The target is a bacterial DUF4440 domain-containing protein.

Target sequence: MGIEQVIDQYHSGLHAFAVGDPAPIKALYARSGDVLLANPFGGSSRGWDAVSQALDFASSKFRDGSPVRFEEVSRYVGADLVTLFEHEHWETKIGGRDERSPFDLRVTTTFRLEGDGWQLVSRHADPLTTPHPDGPIRPTG

Starting minibinder sequence: SSPPARKMADLVSKLEALVAEAQAVNERGEASPEAYSAFYDQSMILLVDYMGVVKEKNELGVPDPEHDALAQRFRKRHAQIQEARAETHAQSQ

Structure prediction before any mutation:
């Protein structure tokens, strides 16, 4: 499966994840000890068993969610690694609330060529921030 | 204080109350997977609200050091709930 098809399946998988179904994203992940999931809901999970459990837990908290828009910012293409940097724009219901909560993420995703197919090996997502003129470093105060 | 900074201060206060309750439950020897599941669910709801406030601040397009300092404090407190959960799991083994 080519890299463009895997990226399309990844985006489709995030739609399923947003309504409580982590199976399409899990199907794209490599089954290795070095896979990673780091999202804003808690630390980082390394290795397939930990990543699988984190996906199950996180997806179970969303109701009627949707990634509203994917905005590709950059892509780095190597022979056997592809790194994708995107802004993701989301809306979701969480907890017992019916109000949709919007949020935006900065996301780095890495795919690795495993045999003749590309697999997801890493997703790191944090809240999208606006650039500050002095950068993120602050004097001690 | 700006509206994002005020909202973030409220979220920090709520999360600090969750951390204090989790610590008290653990100190009484009453920690369980069920008790921590409820605390973690509440922290996840606050995290989504946190991300919404960050989005609001970003949309204003101006520096907001008070908001940013409170946001950093929120992330630190959120990590403490995760540490408390890990300690409860280790003690039950």
């Amino acid at each position: 499966m080519g890299i463009e098809q895997v990226i399309d399946q990844y985006h489709s998988g995030l739609h399923a994840f947003a309504v409580g179904d982590p199976a399409p994203i899990k199907a794209l992940y490599a089954r290795s000890g070095d896979v990673l999931l780091a999202n804003p809901f808690g630390g980082s999970s390394r290795g397939w068993d930990a990543v699988s459990q984190a996906l199950d837990f996180a997806s179970s908290k969303f109701r009627d969610g949707s990634p509203v828009r994917f905005e590709e910012v950059s892509r780095y293409v190597g022979a056997d690694l592809v790194t994708l940097f995107e802004h993701e724009h989301w809306e979701t219901k969480i907890g017992g609330r019916d109000e949709r909560s919007p949020f935006d993420l900065r996301v780095t995703t890495t795919f690795r060529l495993e045999g003749d197919g590309w697999q997801l090996v890493s997703r790191h997502a944090d809240p999208l921030t606006t650039p500050h003129p002095d950068g993120p470093i602050r004097p001690t105060g | 204080s700006s509206p994002p900074a005020r909202k973030m201060a409220d979220l920090v206060s709520k999360l600090e109350a969750l951390v204090a309750e989790a610590q008290a439950v653990n100190e009484r020897g009453e920690a369980s997977p069920e008790a921590y599941s409820a605390f973690y669910d509440q922290s996840m709801i606050l995290l989504v609200d946190y991300m919404g406030v960050v989005k609001e601040k970003n949309e204003l397009g101006v520096p907001d050091p008070e908001h940013d300092a409170l946001a950093q404090r929120f992330r630190k407190r959120h990590a403490q709930i995760q540490e408390a959960r890990a300690e409860t799991h280790a003690q039950s083994q």

All structures and binding outcomes here are computational predictions, not measurements.

## Mutant 1: P63E, S92T

In silico, the P63E/S92T mutant's affinity is on par with the starting design, which remains the lead. The binder's loop residue Pro63 rests against target His132, a contact Glu63 gives up, so it seems dispensable. Position 92 in helix 3 has no lasting contact either way.

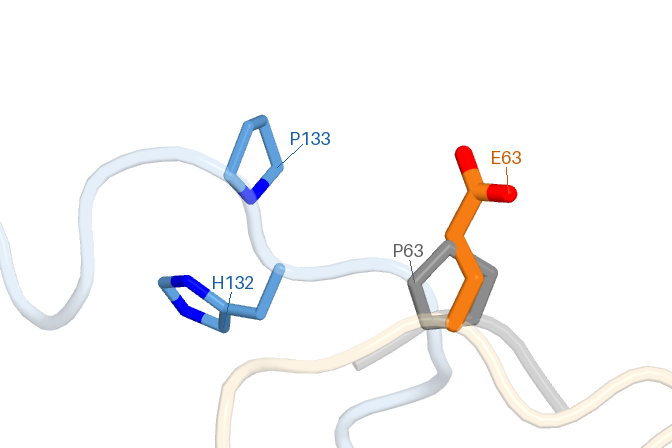
P63E near target His132 and Pro133, with the old side chain gray, the new one orange and target residues blue. The close-ups each come from a single predicted structure, whose polar contacts are dashed; only those that persist from model to model count as bonds in the text.

## Mutant 2: K55W, Q82S

The predicted effect of K55W with Q82S on binding is detrimental. In the lead, Lys55 in helix 2 lies against target Pro102 and forms a salt bridge with target Asp104, while Gln82 in helix 3 meets target Gly42. The mutant cannot be placed reliably. Tryptophan may be too bulky here, but either substitution could be responsible.

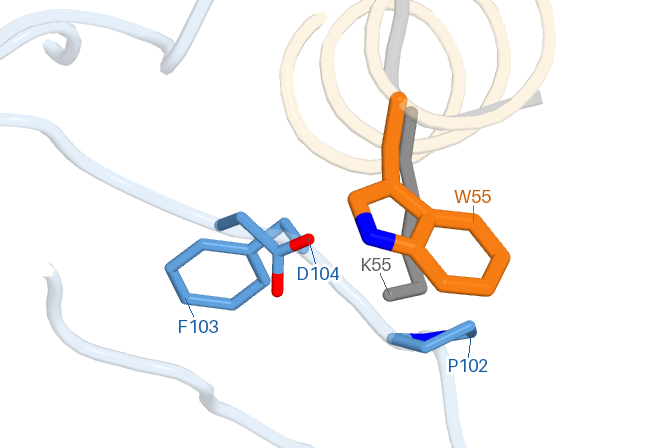
K55W overlaid on the lead's pose, beside target Pro102, Phe103 and Asp104.

## Mutant 3: I45K, L47P, D49Y, D68H

With I45K, L47P, D49Y and D68H in place, the target is predicted to be engaged worse than by the current lead, and no dependable pose emerges. The binder gives up Leu47, which covers target Pro40 and Phe41, and Asp49, which pairs with target Arg97. A proline interrupting helix 2's backbone hydrogen bonds is one plausible cause.

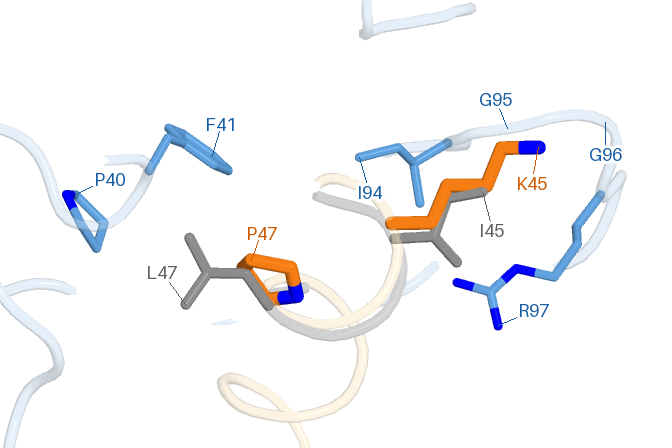
L47P and I45K overlaid on the lead's pose, near target Pro40, Phe41, Gly95 and Arg97.

## Mutant 4: V54A, K55Q

Following V54A and K55Q, the binder is expected to bind far more tightly, and this becomes the current lead. In helix 2, Val54 only grazes target Leu128, whereas Ala54 sits against target Thr129. Binder Gln55 brushes that threonine and lacks the salt bridge to target Asp104.

The binder also repositions. Its Tyr36 reaches target Phe57, its Ser37 hydrogen-bonds to target Lys61 and its Tyr40 meets target Phe41, while its Ile45 and Asn58 release target Gly95 and Thr130, respectively. The new aromatic packing may explain the gain, though neither substitution can be credited alone.

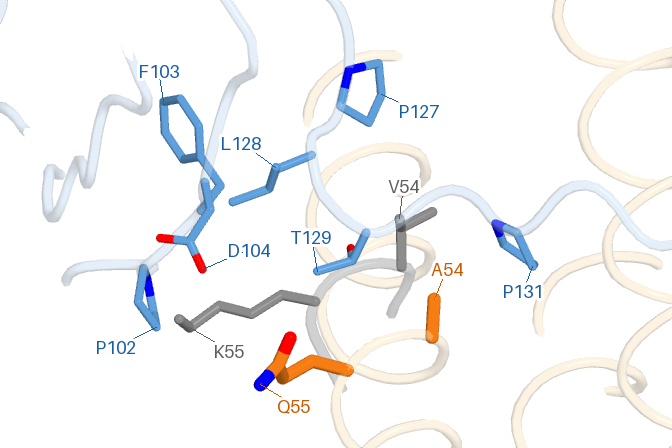
K55Q and V54A near target Asp104, Leu128 and Thr129.

## Mutant 5: Q23R, Q55K, R75E, I81M

Introducing Q23R, Q55K, R75E and I81M increases predicted affinity, and all four carry forward. The restored binder Lys55 pairs again with target Asp104, a plausible but unisolated source of the gain. In helix 3, Glu75 drops the arginine's faint contact with target Thr130 and Pro131. Binder positions 23 and 81 make no persistent contact before or after.

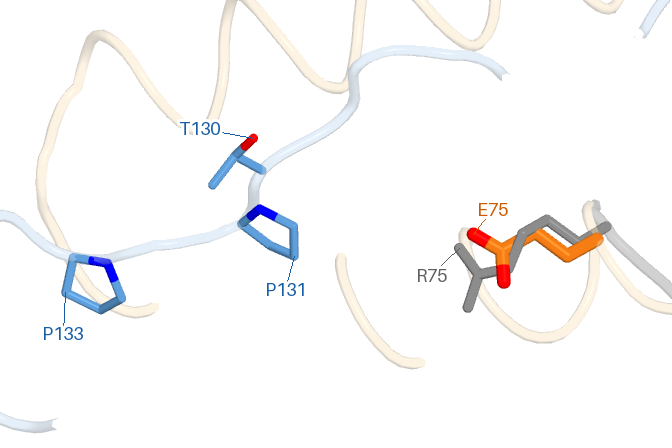
R75E near target Thr130, Pro131 and Pro133.

## Mutant 6: Y36W

The Y36W mutant's computed affinity declines relative to the current lead. Tyr36 in helix 2 leans on target Phe57, but tryptophan finds no stable partner. The larger ring system probably fits poorly, so being aromatic is not sufficient.

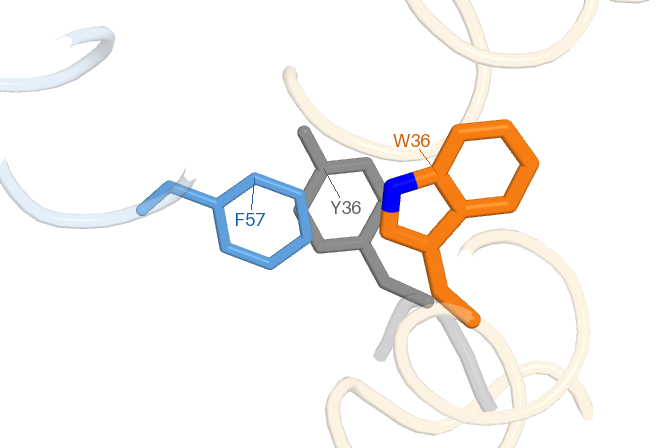
Y36W beside target Phe57.

## Mutant 7: R85L

The modelled effect of R85L is favorable, and it joins the current lead. Arg85 in helix 3 hydrogen-bonds to the backbone of target Phe41, which leucine merely skims. The contacts do not explain the gain, although a nonpolar side chain may cost less to desolvate beside that ring.

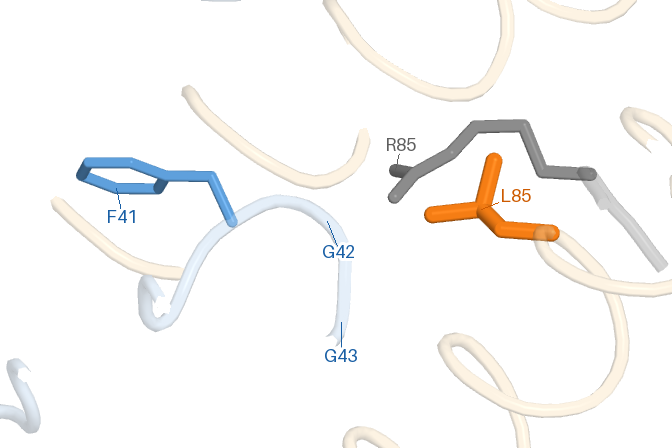
R85L near target Phe41, Gly42 and Gly43.

## Mutant 8: Y36L, S37Q, I45S, D68W

With Y36L, S37Q, I45S and D68W in place, predicted engagement is far worse, and the binding mode is uncertain. The lead's Tyr36 and Ser37 both contact target Phe57, and the serine hydrogen-bonds to target Lys61. Its Ile45 meets target Ile94 and Arg97, and its Asp68 meets target Pro133. Disturbing the Phe57 patch could matter, but the effects cannot be separated.

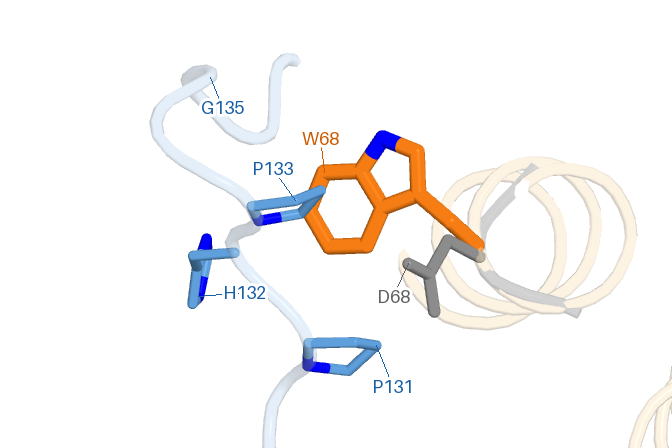
D68W overlaid on the lead's pose, near target Pro131, His132 and Pro133.

## Mutant 9: I45A, Q72D

After I45A and Q72D, the binder is expected to bind about as tightly as the current lead, which stays. Trimming binder Ile45 leaves only light contact with target Ile94 and Arg97, suggesting that its bulk contributes little. Position 72 in helix 3 trades a glancing contact with target Pro133 for one with His132.

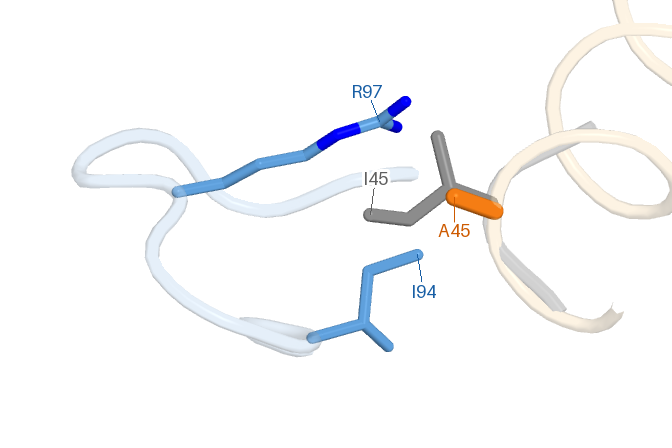
I45A beside target Ile94 and Arg97.

## Mutant 10: K76N

Introducing K76N leaves predicted affinity essentially unchanged, so it is not kept. Neither lysine nor asparagine at this helix 3 position holds onto the target, so the charge appears unimportant.

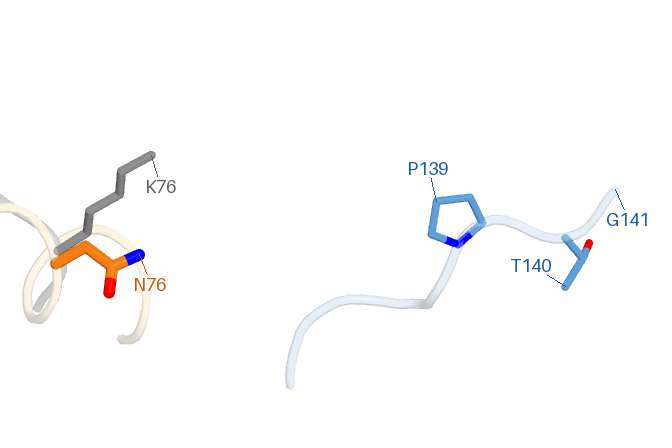
K76N with target Pro139, Thr140 and Gly141.

## Mutant 11: M44E, M51F

In silico, the M44E/M51F mutant's affinity falls far below the current lead's. Binder Met44 touches target Phe41, Lys61, Phe62 and Ile94, of which glutamate keeps only Phe41 and Ile94. Binder Met51 nestles among target Phe103, Leu105 and Pro127, whereas phenylalanine meets Phe103 and Asp104.

The binder moves, separating its Val48 from target Phe103 and breaking its Lys55 salt bridge. A charge among hydrophobic residues, a rigid ring replacing a flexible chain, or both could be responsible.

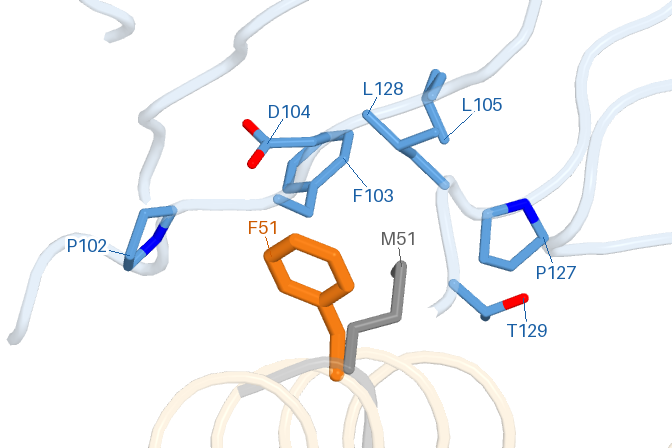
M51F near target Phe103, Asp104, Leu105 and Pro127.

## Mutant 12: L47F, D49N, D68F, K76R

Together, L47F, D49N, D68F and K76R have a strongly detrimental predicted effect. Binder Phe47 keeps leucine's partners, target Pro40, Phe41 and Pro127, but nearby binder Met51 loses target Leu105. Neutral Asn49 forfeits the salt bridge to target Arg97 and just grazes Ser101. Binder position 68 switches from target Pro133 to His132, while 76 stays unengaged. Lost charge pairing and crowding are both reasonable suspects.

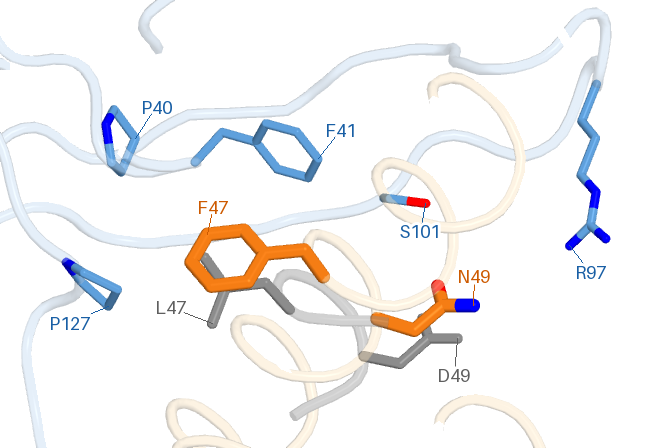
L47F and D49N near target Pro40, Phe41, Arg97, Ser101 and Pro127.

## Mutant 13: R28N, Y50W, A54V, H67F

With R28N, Y50W, A54V and H67F, the target is modelled as engaged about as well as by the current lead, and none is kept. Binder Trp50 adds target Pro127 to tyrosine's contact with Pro131. Binder Val54 presses on target Thr129, Thr130 and Pro131, a loop alanine hardly reaches. Binder positions 28 and 67 remain unengaged. The extra packing brings no net gain, and alanine at 54 appears inessential in this background.

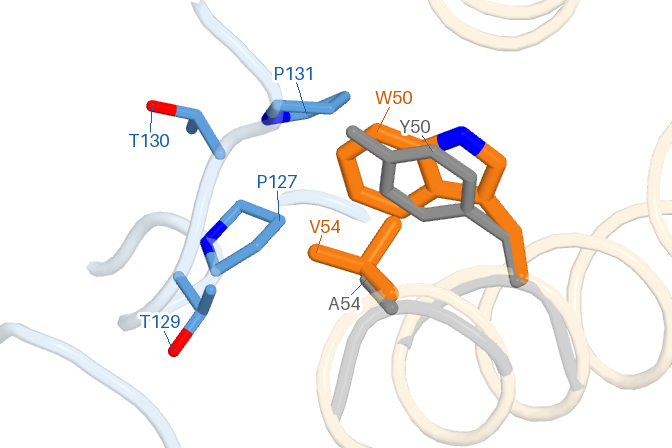
A54V and Y50W beside target Pro127, Thr129, Thr130 and Pro131.

## Mutant 14: M44S

Following M44S, binding is expected to be about as tight, and the current lead stays. Serine retains target Phe41 but loses Lys61, Phe62 and Ile94, and binder Ile45 also leaves target Ile94. The contacts do not explain this tolerance, which suggests that losing methionine's packing here is not enough to account for mutant 11.

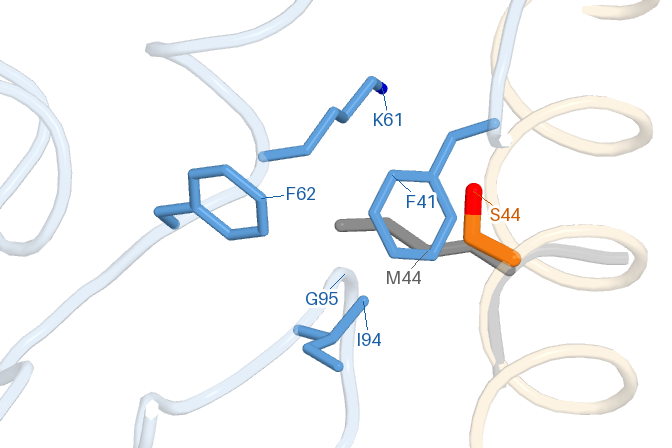
M44S near target Phe41, Lys61, Phe62 and Ile94.

## Mutant 15: I45V

Introducing I45V makes no real difference to computed affinity, and it is not adopted. The shorter branched side chain keeps target Ile94 but loses Arg97, again suggesting that binder position 45 accepts smaller residues.

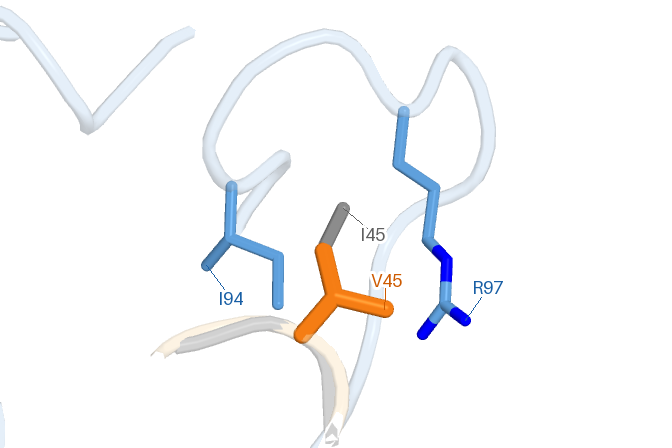
I45V beside target Ile94 and Arg97.

## Mutant 16: Y40L, M44V, I45V, M51K

The Y40L/M44V/I45V/M51K mutant's predicted affinity drops sharply, with no trustworthy placement on the target. The lead's Tyr40 spans target Phe41, Gly42, Phe57 and Lys61. Since binder positions 44 and 45 each tolerate a smaller residue, the likelier causes are removing that ring or putting lysine's charge against target Phe103, Leu105 and Pro127.

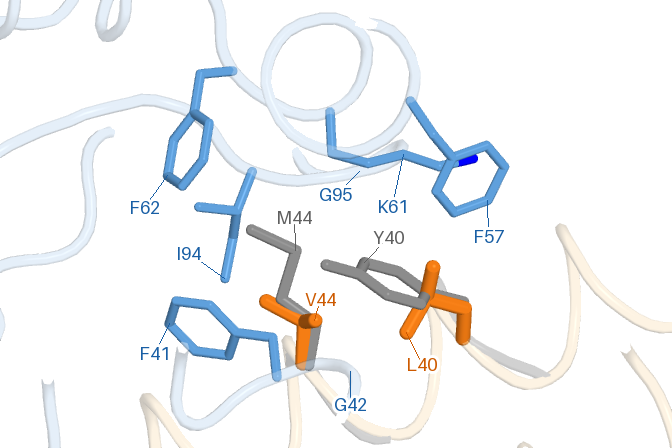
M44V and Y40L overlaid on the lead's pose, near target Phe41, Phe57, Lys61 and Ile94.

## Mutant 17: D41Y, Y50F, A54I, D68S

The computed effect of D41Y, Y50F, A54I and D68S is highly detrimental, leaving the pose unresolved. Tyrosine cannot reproduce binder Asp41's salt bridge to target Lys61 and may crowd target Gly95. The other substitutions alter residues facing target Thr129, Pro131 and Pro133, and may also contribute.

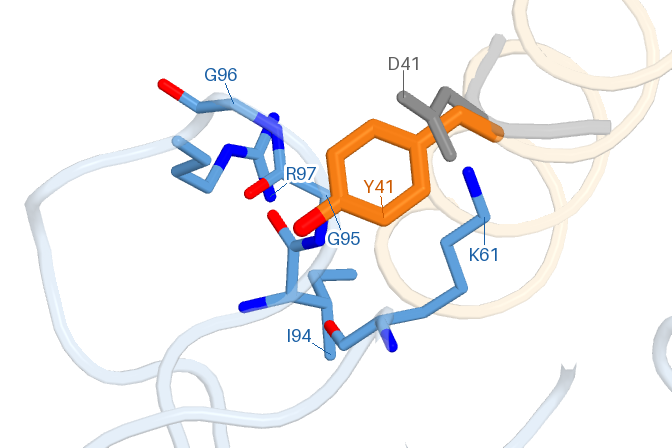
D41Y overlaid on the lead's pose, near target Lys61, Ile94 and Gly95.

## Mutant 18: D41Q, M44W

With D41Q and M44W in place, the target is predicted to be held far less well. Binder Gln41 reduces the salt bridge with target Lys61 to a slight touch, and binder Trp44 keeps target Phe41, Phe62 and Ile94 but loses Lys61. Binder Ile45 moves from target Arg97 to Gly95, and binder Val48 leaves target Phe41. Lost charge pairing, excess bulk or both may be the cause.

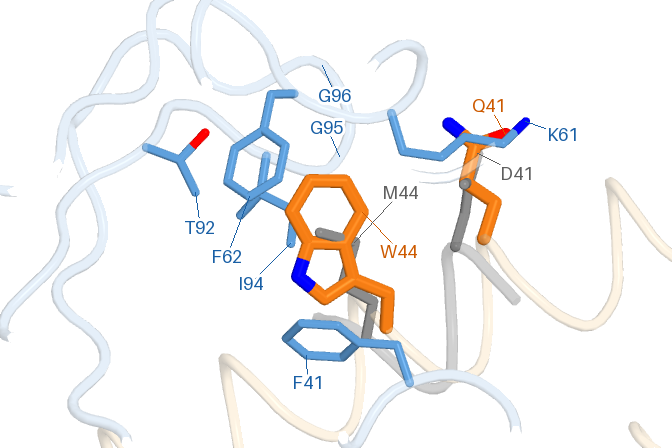
M44W and D41Q near target Phe41, Lys61, Phe62 and Ile94.

## Mutant 19: Y40P, A71Y

Following Y40P and A71Y, the binder is expected to bind far less tightly. Binder Pro40 retains only target Phe57, while position 71 in helix 3 switches from target Pro131 to Thr129. The binder settles differently, gaining some packing on target Gly95 and Asp104, but its Tyr36 and Ser37 leave target Phe57 and the serine's hydrogen bond breaks. Proline removes the ring and probably distorts helix 2, though the larger residue at 71 may contribute.

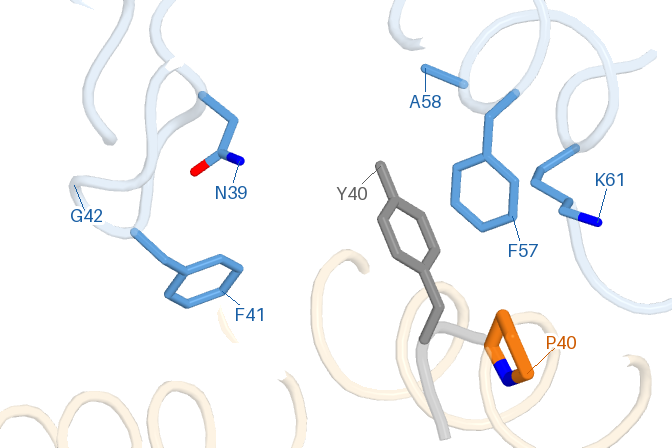
Y40P near target Phe41, Gly42, Phe57 and Lys61.

## What the predictions favor

The best design overall is mutant 7, which carries Q23R, V54A, R75E, I81M and R85L and is predicted to bind far better than the start, with a confidently modelled interface.

Final sequence: SSPPARKMADLVSKLEALVAEARAVNERGEASPEAYSAFYDQSMILLVDYMGVAKEKNELGVPDPEHDALAQRFEKRHAQMQEALAETHAQSQ

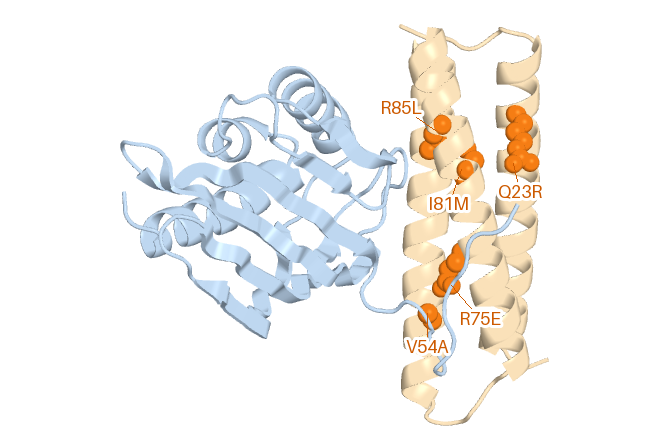
The final complex, with the target pale blue, the binder pale orange and side chains that differ from the start as orange spheres.

Binder helix 2 carries most of the interface. The predictions favor tyrosines at 36 and 40 against target Phe57, and aliphatic Leu47, Val48 and Met51 across the hydrophobic surface around target Phe41, Phe103 and Pro127. Alongside these, binder Ser37 and Asp41 engage target Lys61, binder Asp49 pairs with target Arg97, and binder Lys55 with target Asp104. In helix 3, leucine is preferred to arginine at 85. Among these preferences, only those at 36 and 85 rest on single substitutions.

Binder positions 44 and 45 tolerate some smaller residues, and added packing near target Pro131 shows no clear benefit. The predictions argue against tryptophan at 36 and, from combined substitutions, against proline in helix 2, charged or large aromatic residues at 44 and 51, and removing the acids at 41 and 49.